# Substitutions in a minibinder against an Aerococcaceae cyclic nucleotide-binding protein

The target is a cyclic nucleotide-binding domain-containing protein from Aerococcaceae.

Target sequence: MKQLQHPKLLDLEFFQGIDDRTMEAIDQLPIRIKNFESGEIVNFFGDCLEYIYIIIEGCLKTNEYLMSGKEVVSSYYFAKDAFPFYLVYGGRQTYPYNVCCHKKAKVYALPIQGFKEIIAKDAKLMENILVFVSKYCVKNKMVIQAASYPKVAQRLAFWLLASVDCQGDYQIPGTQQLFADRLLVNRSSLNQEIKNFEGLGYIQKKGRSVHLNDRSALEALIQEQ

Starting binder sequence: MTEEEAERKAKRLHVERQGFELERRIAGARYDGREVYVFVFRRRMPDGSTRFIIAIIFKEDGEIHPAAALTEEQVEAYLARLER

Structure prediction before any mutation:
């Protein structure tokens, strides 16, 4: 049996349980490894869809701009994320938004045409993609819901309430800047609200770990609208 | 960070790596209440269209806001929305 060219890629949970022949076929695709710097544009609105990107490290961000110049939608993709499956299976031929590098990134770029042919032949891989896309849609809906609140405190409260586990714990993803970008607020405002929540006893923060001390207080913030 | 340092940082990304040209510098801009340097880059694409990148770099710490990648039709509207 041949050694895999991309063992780290094929070891990702995304590929768990697929047929060995499927794994070998993916490994033989003309996969490119791309590196992007923070702030770099990966794809422009209107570019043809050529690749599924699977992120090894860093963060990519999408954004859309109205003719008025207003930014209306953002999605974030972190390490172990893959996109844009929903555009490919949603029948799109071109990007409906810009893709930019939010944090210095390294990605696998898998050619869509060859990859789709492989996916069609492995029901487990197809199921893994469906699960991934579904989970990401739920997460992106949370971003939209958070953005419906006008105040930073409300966005933070909503996100924490929606994100804590059954023990009341939440791990802030990446840096505080990335968290601020996810909530569509500036970093200094987010930092101030986190300090305010700590001072009021609503949360306890250690590094990136957050524990909810007063769930009812946070619930009251998002009801004040 | 000085404007000269911010311009060099933006050019490394958009001129050197992506083949754009610096068209414009925007003075006195703010983003989310923070002072920023703003640079407008343009490039004529092989298909004949013109694309723009608007780079925003925070004055305080030199962090780069994800660049706005815009069509020609969107540029002036985007710039008009910038806080001054």
């Amino acid at each position: 049996m041949k050694q895999l060219q991309h063992p780290k890629l094929l070891d990702l949970e995304f590929f768990q349980g697929i047929d060995d022949r499927t794994m070998e076929a993916i490994d033989q695709l003309p996969i490119r490894i791309k590196n992007f710097e923070s702030g770099e544009i990966v794809n422009f609105f209107g570019d043809c869809l050529e690749y599924i990107y699977i992120i090894i490290e860093g963060c990519l961000k999408t954004n859309e701009y109205l003719m008025s110049g207003k930014e209306v939608v953002s999605s974030y993709y972190f390490a172990k994320d893959a996109f844009p499956f929903y555009l490919v299976y949603g029948g799109r031929q071109t990007y409906p938004y810009n893709v930019c590098c939010h944090k210095k990134a390294k990605v696998y770029a898998l050619p869509i045409q060859g990859f789709k042919e492989i996916i069609a032949k492995d029901a487990k891989l197809m199921e893994n993609i469906l699960v991934f896309v579904s989970k990401y849609c739920v997460k992106n809906k949370m971003v939209i819901q958070a953005a419906s609140y006008p105040k930073v405190a409300q966005r933070l409260a909503f996100w924490l309430l929606a994100s804590v586990d059954c023990q009341g714990d939440y791990q802030i993803p990446g840096t505080q800047q990335l968290f601020a970008d996810r909530l569509l607020v500036n970093r200094s405002s987010l930092n101030q609200e986190i300090k305010n929540f700590e001072g009021l006893g609503y949360i306890q923060k250690k590094g990136r770990s957050v524990h909810l001390n007063d769930r009812s207080a946070l619930e009251a913030l998002i009801q004040e609208q | 960070m000085t404007e000269e340092e911010a311009e060099r940082k933006a050019k490394r990304l958009h001129v050197e790596r992506q083949g754009f040209e610096l068209e414009r510098r925007i003075a006195g801009a703010r983003y989310d209440g923070r002072e920023v340097y703003v640079f407008v880059f343009r490039r004529r694409m092989p298909d004949g269209s013109t694309r723009f990148i608007i780079a925003i770099i925070f004055k305080e710490d030199g962090e780069i806001h994800p660049a706005a990648a815009l069509t020609e039709e969107q540029v002036e509207a985007y710039l008009a929305r910038l806080e001054r």

All structures and binding effects here are computed predictions that still need experimental testing.

## Design 1: R34L

With R34L, predicted affinity is essentially unchanged. Binder R34, on strand 3, lies near target R187, and leucine removes this pairing of like charges without making a lasting contact of its own. The repulsion probably costs little, and the starting design remains the parent.

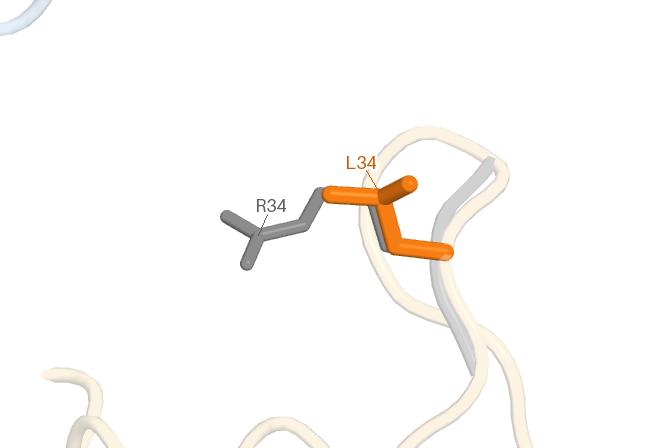
R34L with the old binder overlaid on the new pose, the old side chain gray and the new one orange; target residues, blue in these close-ups, are too distant to appear here. In every panel, a dashed line is a polar contact in that particular model; the text follows the consensus of the predictions, so the two can differ.

## Design 2: F20R

F20R is predicted to weaken binding greatly. In the parent, the binder's loop residue F20 rests against target F44. The variant has no reliable docked arrangement, so its contacts cannot be read. A plausible explanation is that charged arginine is a poor replacement for a nonpolar ring beside another aromatic group. F20 stays.

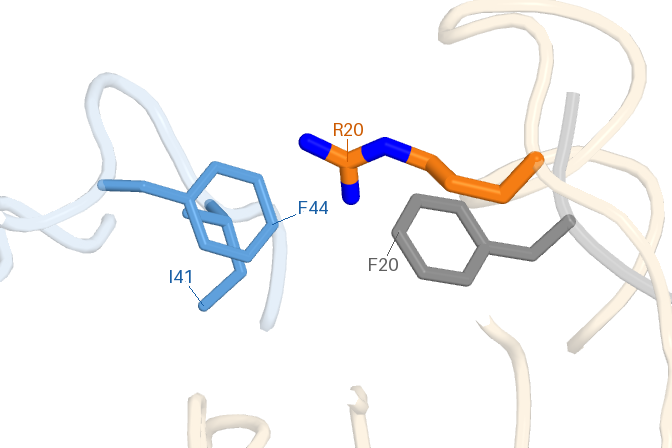
F20R beside target I41 and F44.

## Design 3: R17Y + I53W

Predicted affinity is much lower for R17Y + I53W. Binder R17, on helix 1, hydrogen-bonds to the target's N35 backbone, lies against E37 and forms a salt bridge with E40. Binder I53, on strand 4, sits against target I41 and F44. Tyrosine cannot form the salt bridge, and tryptophan may crowd the nonpolar patch. With no trustworthy model of the complex, either could be responsible, and neither is kept.

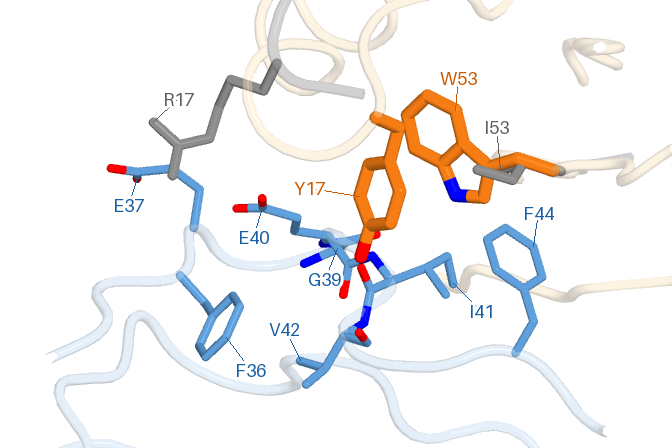
R17Y + I53W overlaid on the parent's pose, near target E37, E40, I41 and F44.

## Design 4: D32S + I53M

D32S + I53M is expected to reduce affinity sharply. The binder's loop residue D32 touches target N186 in the parent, and serine shortens it and removes its charge. Methionine keeps binder position 53 nonpolar but gives up the branched shape that meets target I41 and F44. The variant cannot be placed with confidence and is discarded. Both pairs that alter I53 fare badly, suggesting that its shape matters, although neither isolates it.

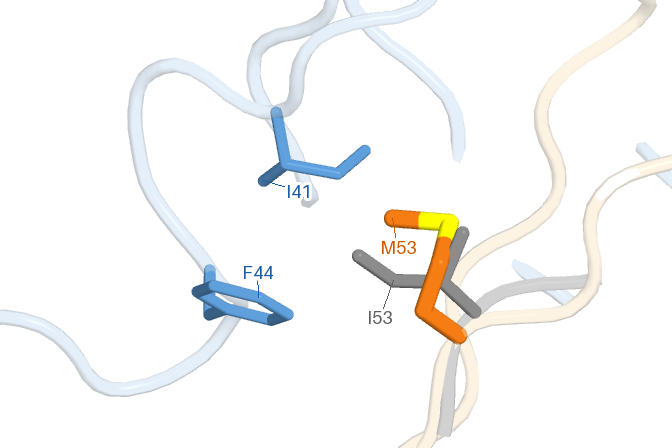
I53M next to target I41 and F44.

## Design 5: L70W

L70W leaves predicted affinity about where it was. At this binder loop position, leucine contacts target Y65, whereas tryptophan contacts target F45. Elsewhere, binder H65 gains a hydrogen bond to target E71, and binder P66 meets target I41. These new contacts bring no net benefit, so the parent is unchanged.

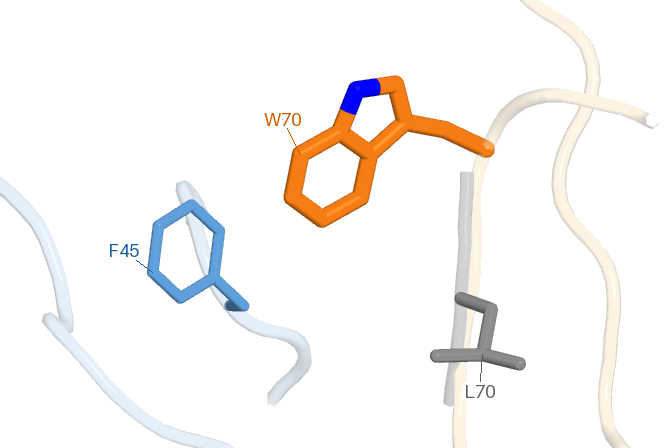
L70W near target F45, with the old binder overlaid on the new pose.

## Design 6: R81V

R81V is predicted to strengthen binding. Binder R81, on helix 2, lies against target G69 and K70, while the shorter valine touches only G69. Removing a positive charge from beside a lysine may help, and a compact side chain may suit the exposed backbone of a glycine.

The wider interface adjusts too. Binder H65 hydrogen-bonds to target E71, binder P66 reaches target I41, and binder A67 meets target Y65, while binder A77 loses contact with target S68. The first two changes also appear in design 5, so they are unlikely to explain the gain alone. R81V becomes the parent.

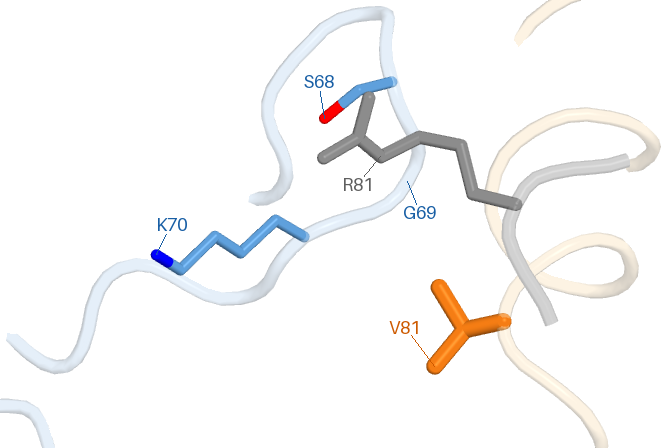
R81V alongside target S68, G69 and K70.

## Design 7: R51K

For R51K, the prediction is little change in affinity. Binder R51, on strand 4, lies against target F44 and forms a salt bridge with target D47. Lysine preserves both interactions, as might be expected of another long chain with a positive tip. The parent retains arginine.

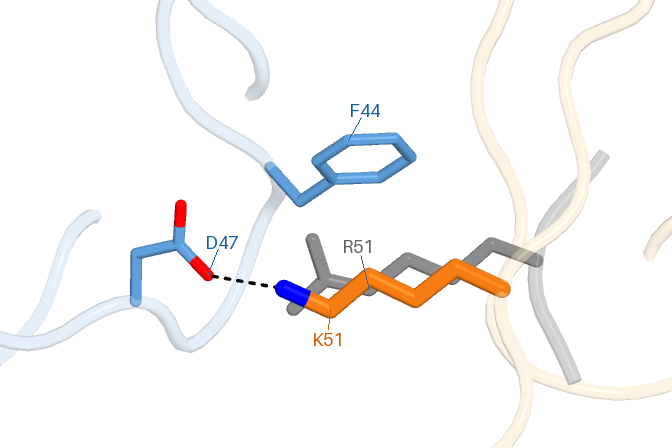
R51K with target F44 and D47.

## Design 8: P66M

Predicted affinity is far lower with P66M. In the current parent, binder P66 on strand 5 nestles against target G39, I41 and C100. Methionine holds only the G39 contact, and a hydrogen bond from binder Y31 to target E71 disappears. Since both side chains are nonpolar, the site probably depends on proline's compact ring or its constraint on the backbone. P66 is retained.

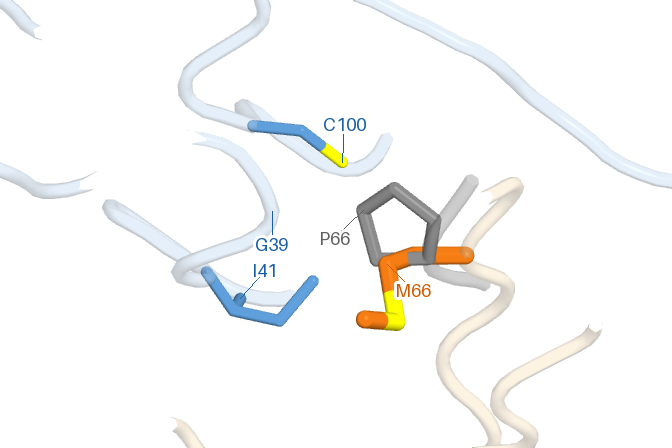
P66M near target G39, I41 and C100.

## Design 9: F20M + A67T

Together, F20M + A67T are predicted to weaken binding substantially. Methionine at binder position 20 fails to maintain the contact with target F44. On strand 5, binder A67 rests on target Y65, but threonine only grazes target I41, N63, Y65 and C100.

Neighbouring binder residues take up new contacts: A68 meets target Y65, and A69 meets target F44 and makes a backbone hydrogen bond to target N98. Meanwhile, binder Y31, R51 and I64 lose their interactions with target E71, D47 and G39, respectively. The strand appears to reseat, but the cost cannot be divided between the substitutions. Both are dropped.

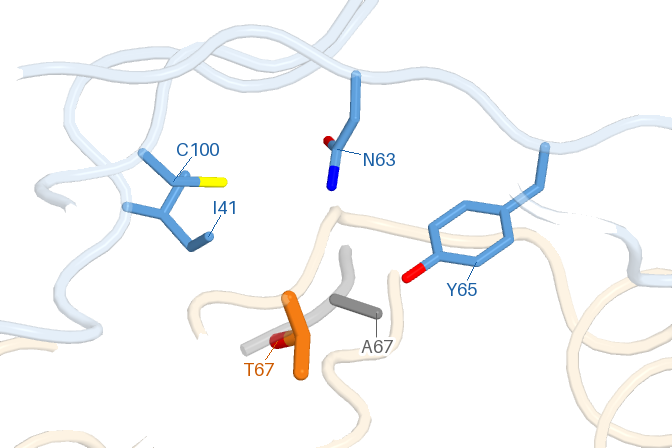
A67T among target I41, N63, Y65 and C100.

## Design 10: A68P

A68P is expected to have little effect on affinity. Binder A68, on strand 5, contacts target I41, F44 and N98, with a backbone hydrogen bond to N98. Proline, which has no backbone NH, loses that bond but keeps the packing and also reaches target Y65. Binder P66 gains a backbone hydrogen bond to that same tyrosine. Gains and losses may cancel, and the parent keeps alanine.

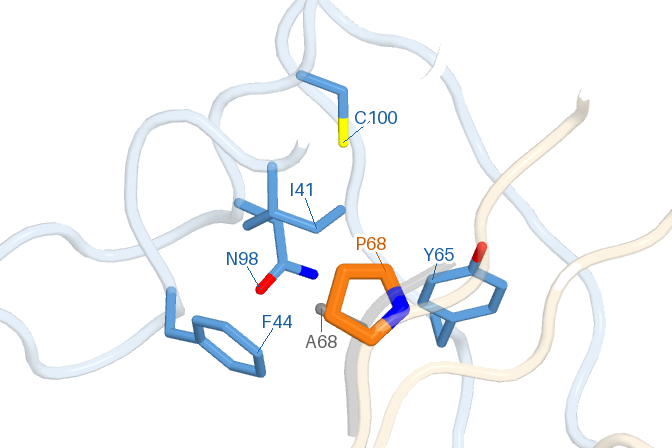
A68P surrounded by target I41, F44, Y65, N98 and C100.

## Design 11: H14Y + Y78R

H14Y + Y78R is expected to enhance affinity. On helix 1, binder H14 scarcely reaches target G39, whereas the longer tyrosine lies against it and hydrogen-bonds to its backbone. On helix 2, arginine at binder position 78 preserves the contact that tyrosine made with target Y65; arginine's long chain and flat tip can suit an aromatic partner.

Binder P66 also gains a backbone hydrogen bond to target Y65, while binder I64 leaves target G39. The new bond from Y14 is an attractive explanation, but neither substitution is tested alone. Both are carried forward, joining R81V in the new parent.

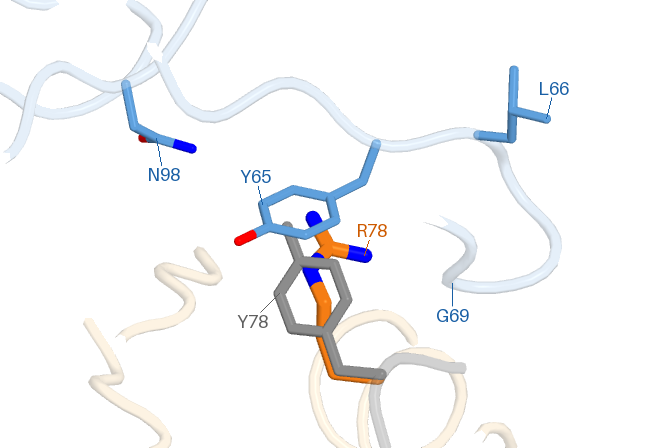
Y78R near target Y65, L66, G69 and N98.

## Design 12: R51K

On this parent, R51K again makes no appreciable difference to predicted affinity. Lysine retains the contact with target F44 and the salt bridge to target D47. The two positive side chains appear interchangeable here, and R51 stays.

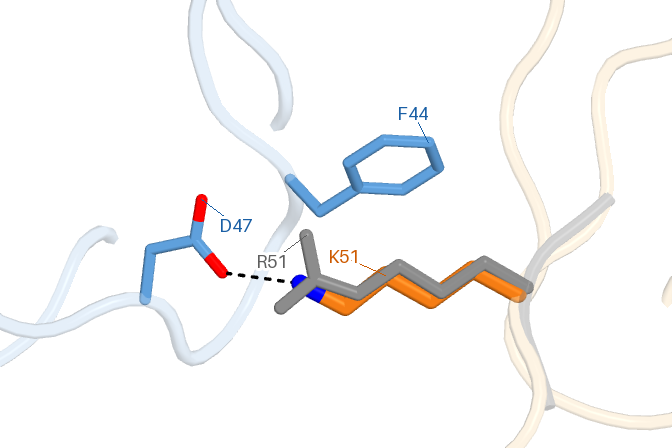
R51K beside target F44 and D47.

## Design 13: H65D + A68P

Predicted affinity holds roughly steady with H65D + A68P. On strand 5, binder H65 hydrogen-bonds to target E71, and aspartate replaces that bond with a pairing of negative charges. Proline at binder position 68 keeps the contacts with target I41, F44 and N98 and adds C100. Binder I53 loses target F44, and binder P66 loses target C100.

The contacts alone would suggest a penalty, so they do not explain the result well. The H65 bond may simply contribute little. The parent is unchanged.

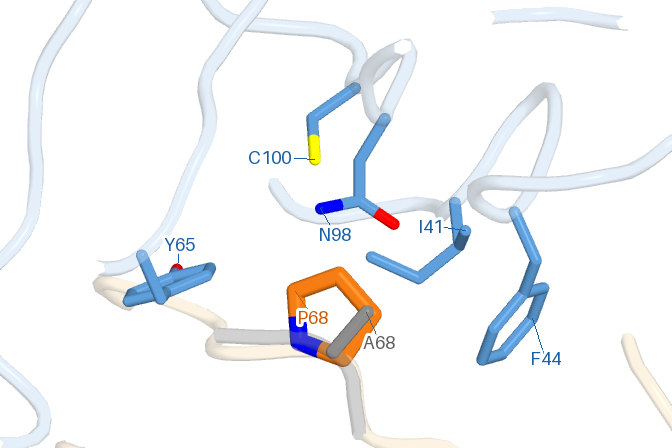
A68P against target I41, F44, Y65, N98 and C100.

## Design 14: F20L + P66R

A large drop in affinity is predicted for F20L + P66R. Leucine at binder position 20 only brushes target F44. Arginine at binder position 66 keeps target G39 but loses I41, C100 and the backbone hydrogen bond to Y65.

The binder shifts on the target. Its R43 now contacts target F44 and takes over the D47 salt bridge from binder R51, and its R17 packs against target E40. Binder L13 loses target G39, and binder H65 loses target E71. Both substitutions alter positions already seen to be sensitive, so each may contribute, and neither is adopted.

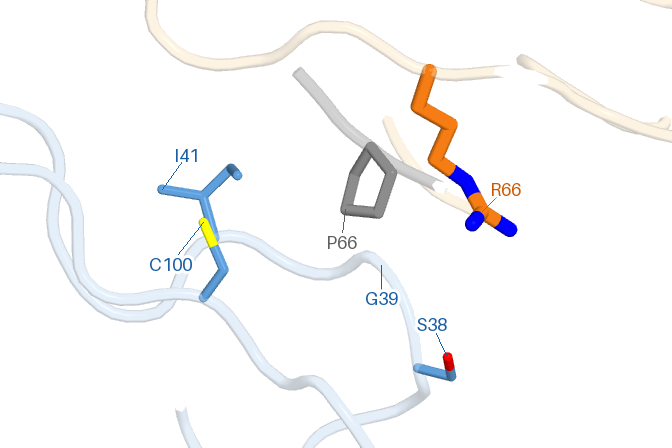
P66R near target S38, G39, I41 and C100.

## Design 15: Y14F + P66R

Y14F + P66R is predicted to weaken binding markedly. Lacking the hydroxyl, binder F14 loses the hydrogen bond to target G39 and hardly touches it. Binder R66 contacts G39, hydrogen-bonds to its backbone and retains the backbone bond to target Y65. However, it gives up target I41 and C100 and brings positive charge close to target K61.

Elsewhere, binder R17 packs against target E40, while binder L13, A68 and V81 lose target E40, N98 and G69, respectively. Because removing proline is costly on its own in design 8, this pair cannot establish the value of the Y14 hydroxyl. The parent stands.

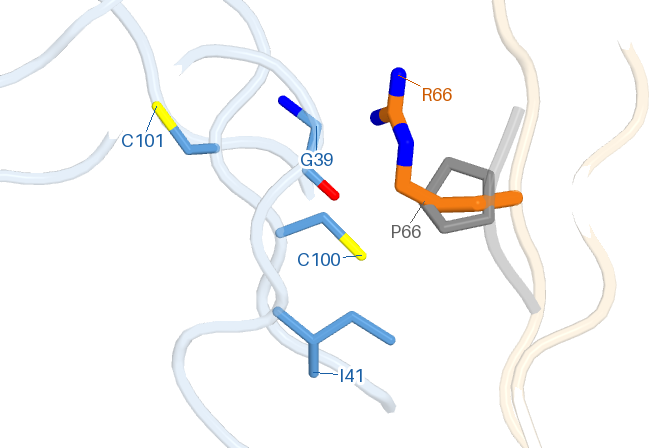
P66R with target G39, I41, C100 and C101.

## Design 16: Y14E + P66E

For Y14E + P66E, predicted affinity is much lower. The parent's Y14 and P66 both rest on target G39, with P66 also touching target I41 and C100. No dependable bound structure emerges for the variant. The glutamates may be repelled by nearby target E37 and E40, though losing proline could be enough, as every replacement tried at binder position 66 accompanies a large loss. The pair is discarded.

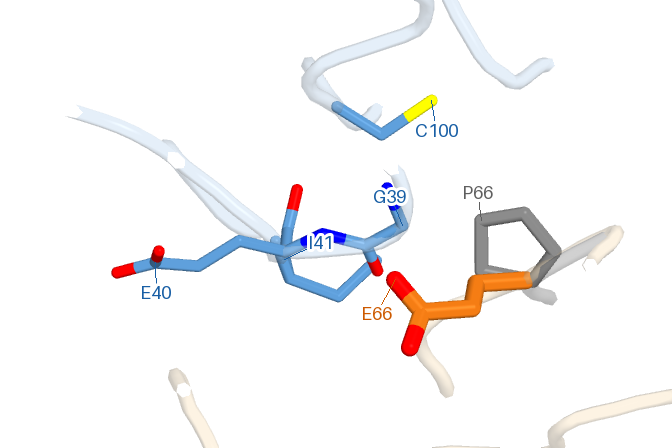
P66E overlaid on the parent's pose, near target G39, E40, I41 and C100.

## Design 17: A77H

A77H is predicted to leave binding much the same. On helix 2, alanine and histidine alike only skim target M67, S68 and G69. The backbone hydrogen bond from binder P66 to target Y65 is lost without evident cost. Position 77 seems peripheral, and the parent keeps alanine.

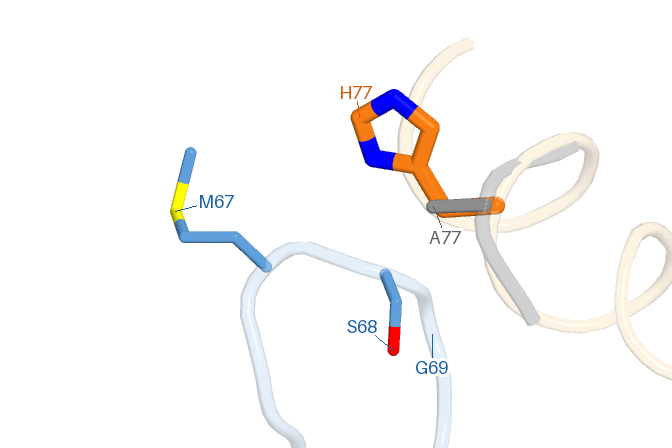
A77H beside target M67, S68 and G69.

## What the predictions favor

The best binder is design 11, carrying H14Y + Y78R + R81V. Its predicted affinity is higher than that of the starting design, and its interface is modelled with confidence.

Final binder sequence: MTEEEAERKAKRLYVERQGFELERRIAGARYDGREVYVFVFRRRMPDGSTRFIIAIIFKEDGEIHPAAALTEEQVEARLAVLER

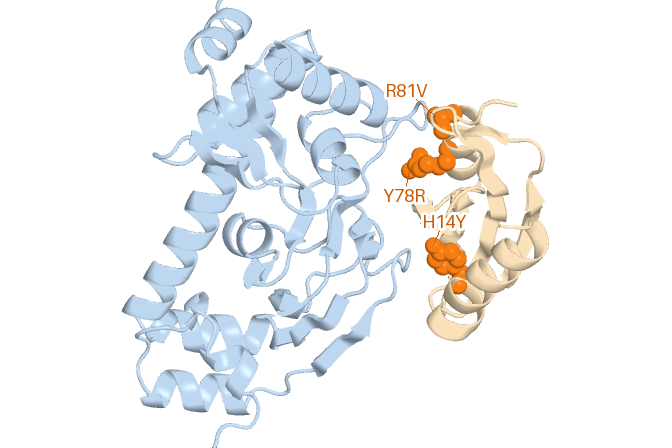
The whole final complex, with the target pale blue, the binder pale orange and the side chains that differ from the start as orange spheres.

The predictions favor close nonpolar packing around target I41, F44 and C100. The clearest requirements are proline at binder position 66 and phenylalanine at 20, each supported by a single substitution. Binder I53 is also worth preserving, though its evidence comes from pairs, and binder position 68 accepts alanine or proline.

Around this patch, the favored binder places positive side chains against target acids: R17 at target E40, and arginine or lysine at position 51 for target D47. Binder Y14, bonded to the target's G39 backbone, and binder R78, against target Y65, are favored as a pair. Near target G69 and K70, compact, uncharged valine is preferred to arginine at binder position 81.

The changes tried at binder positions 34, 65, 70 and 77 have little predicted effect, with 65 tested only in a pair. The main things to avoid are long or charged replacements for binder P66, loss of the ring at binder F20, and substitutions that unseat the binder from target I41 and F44.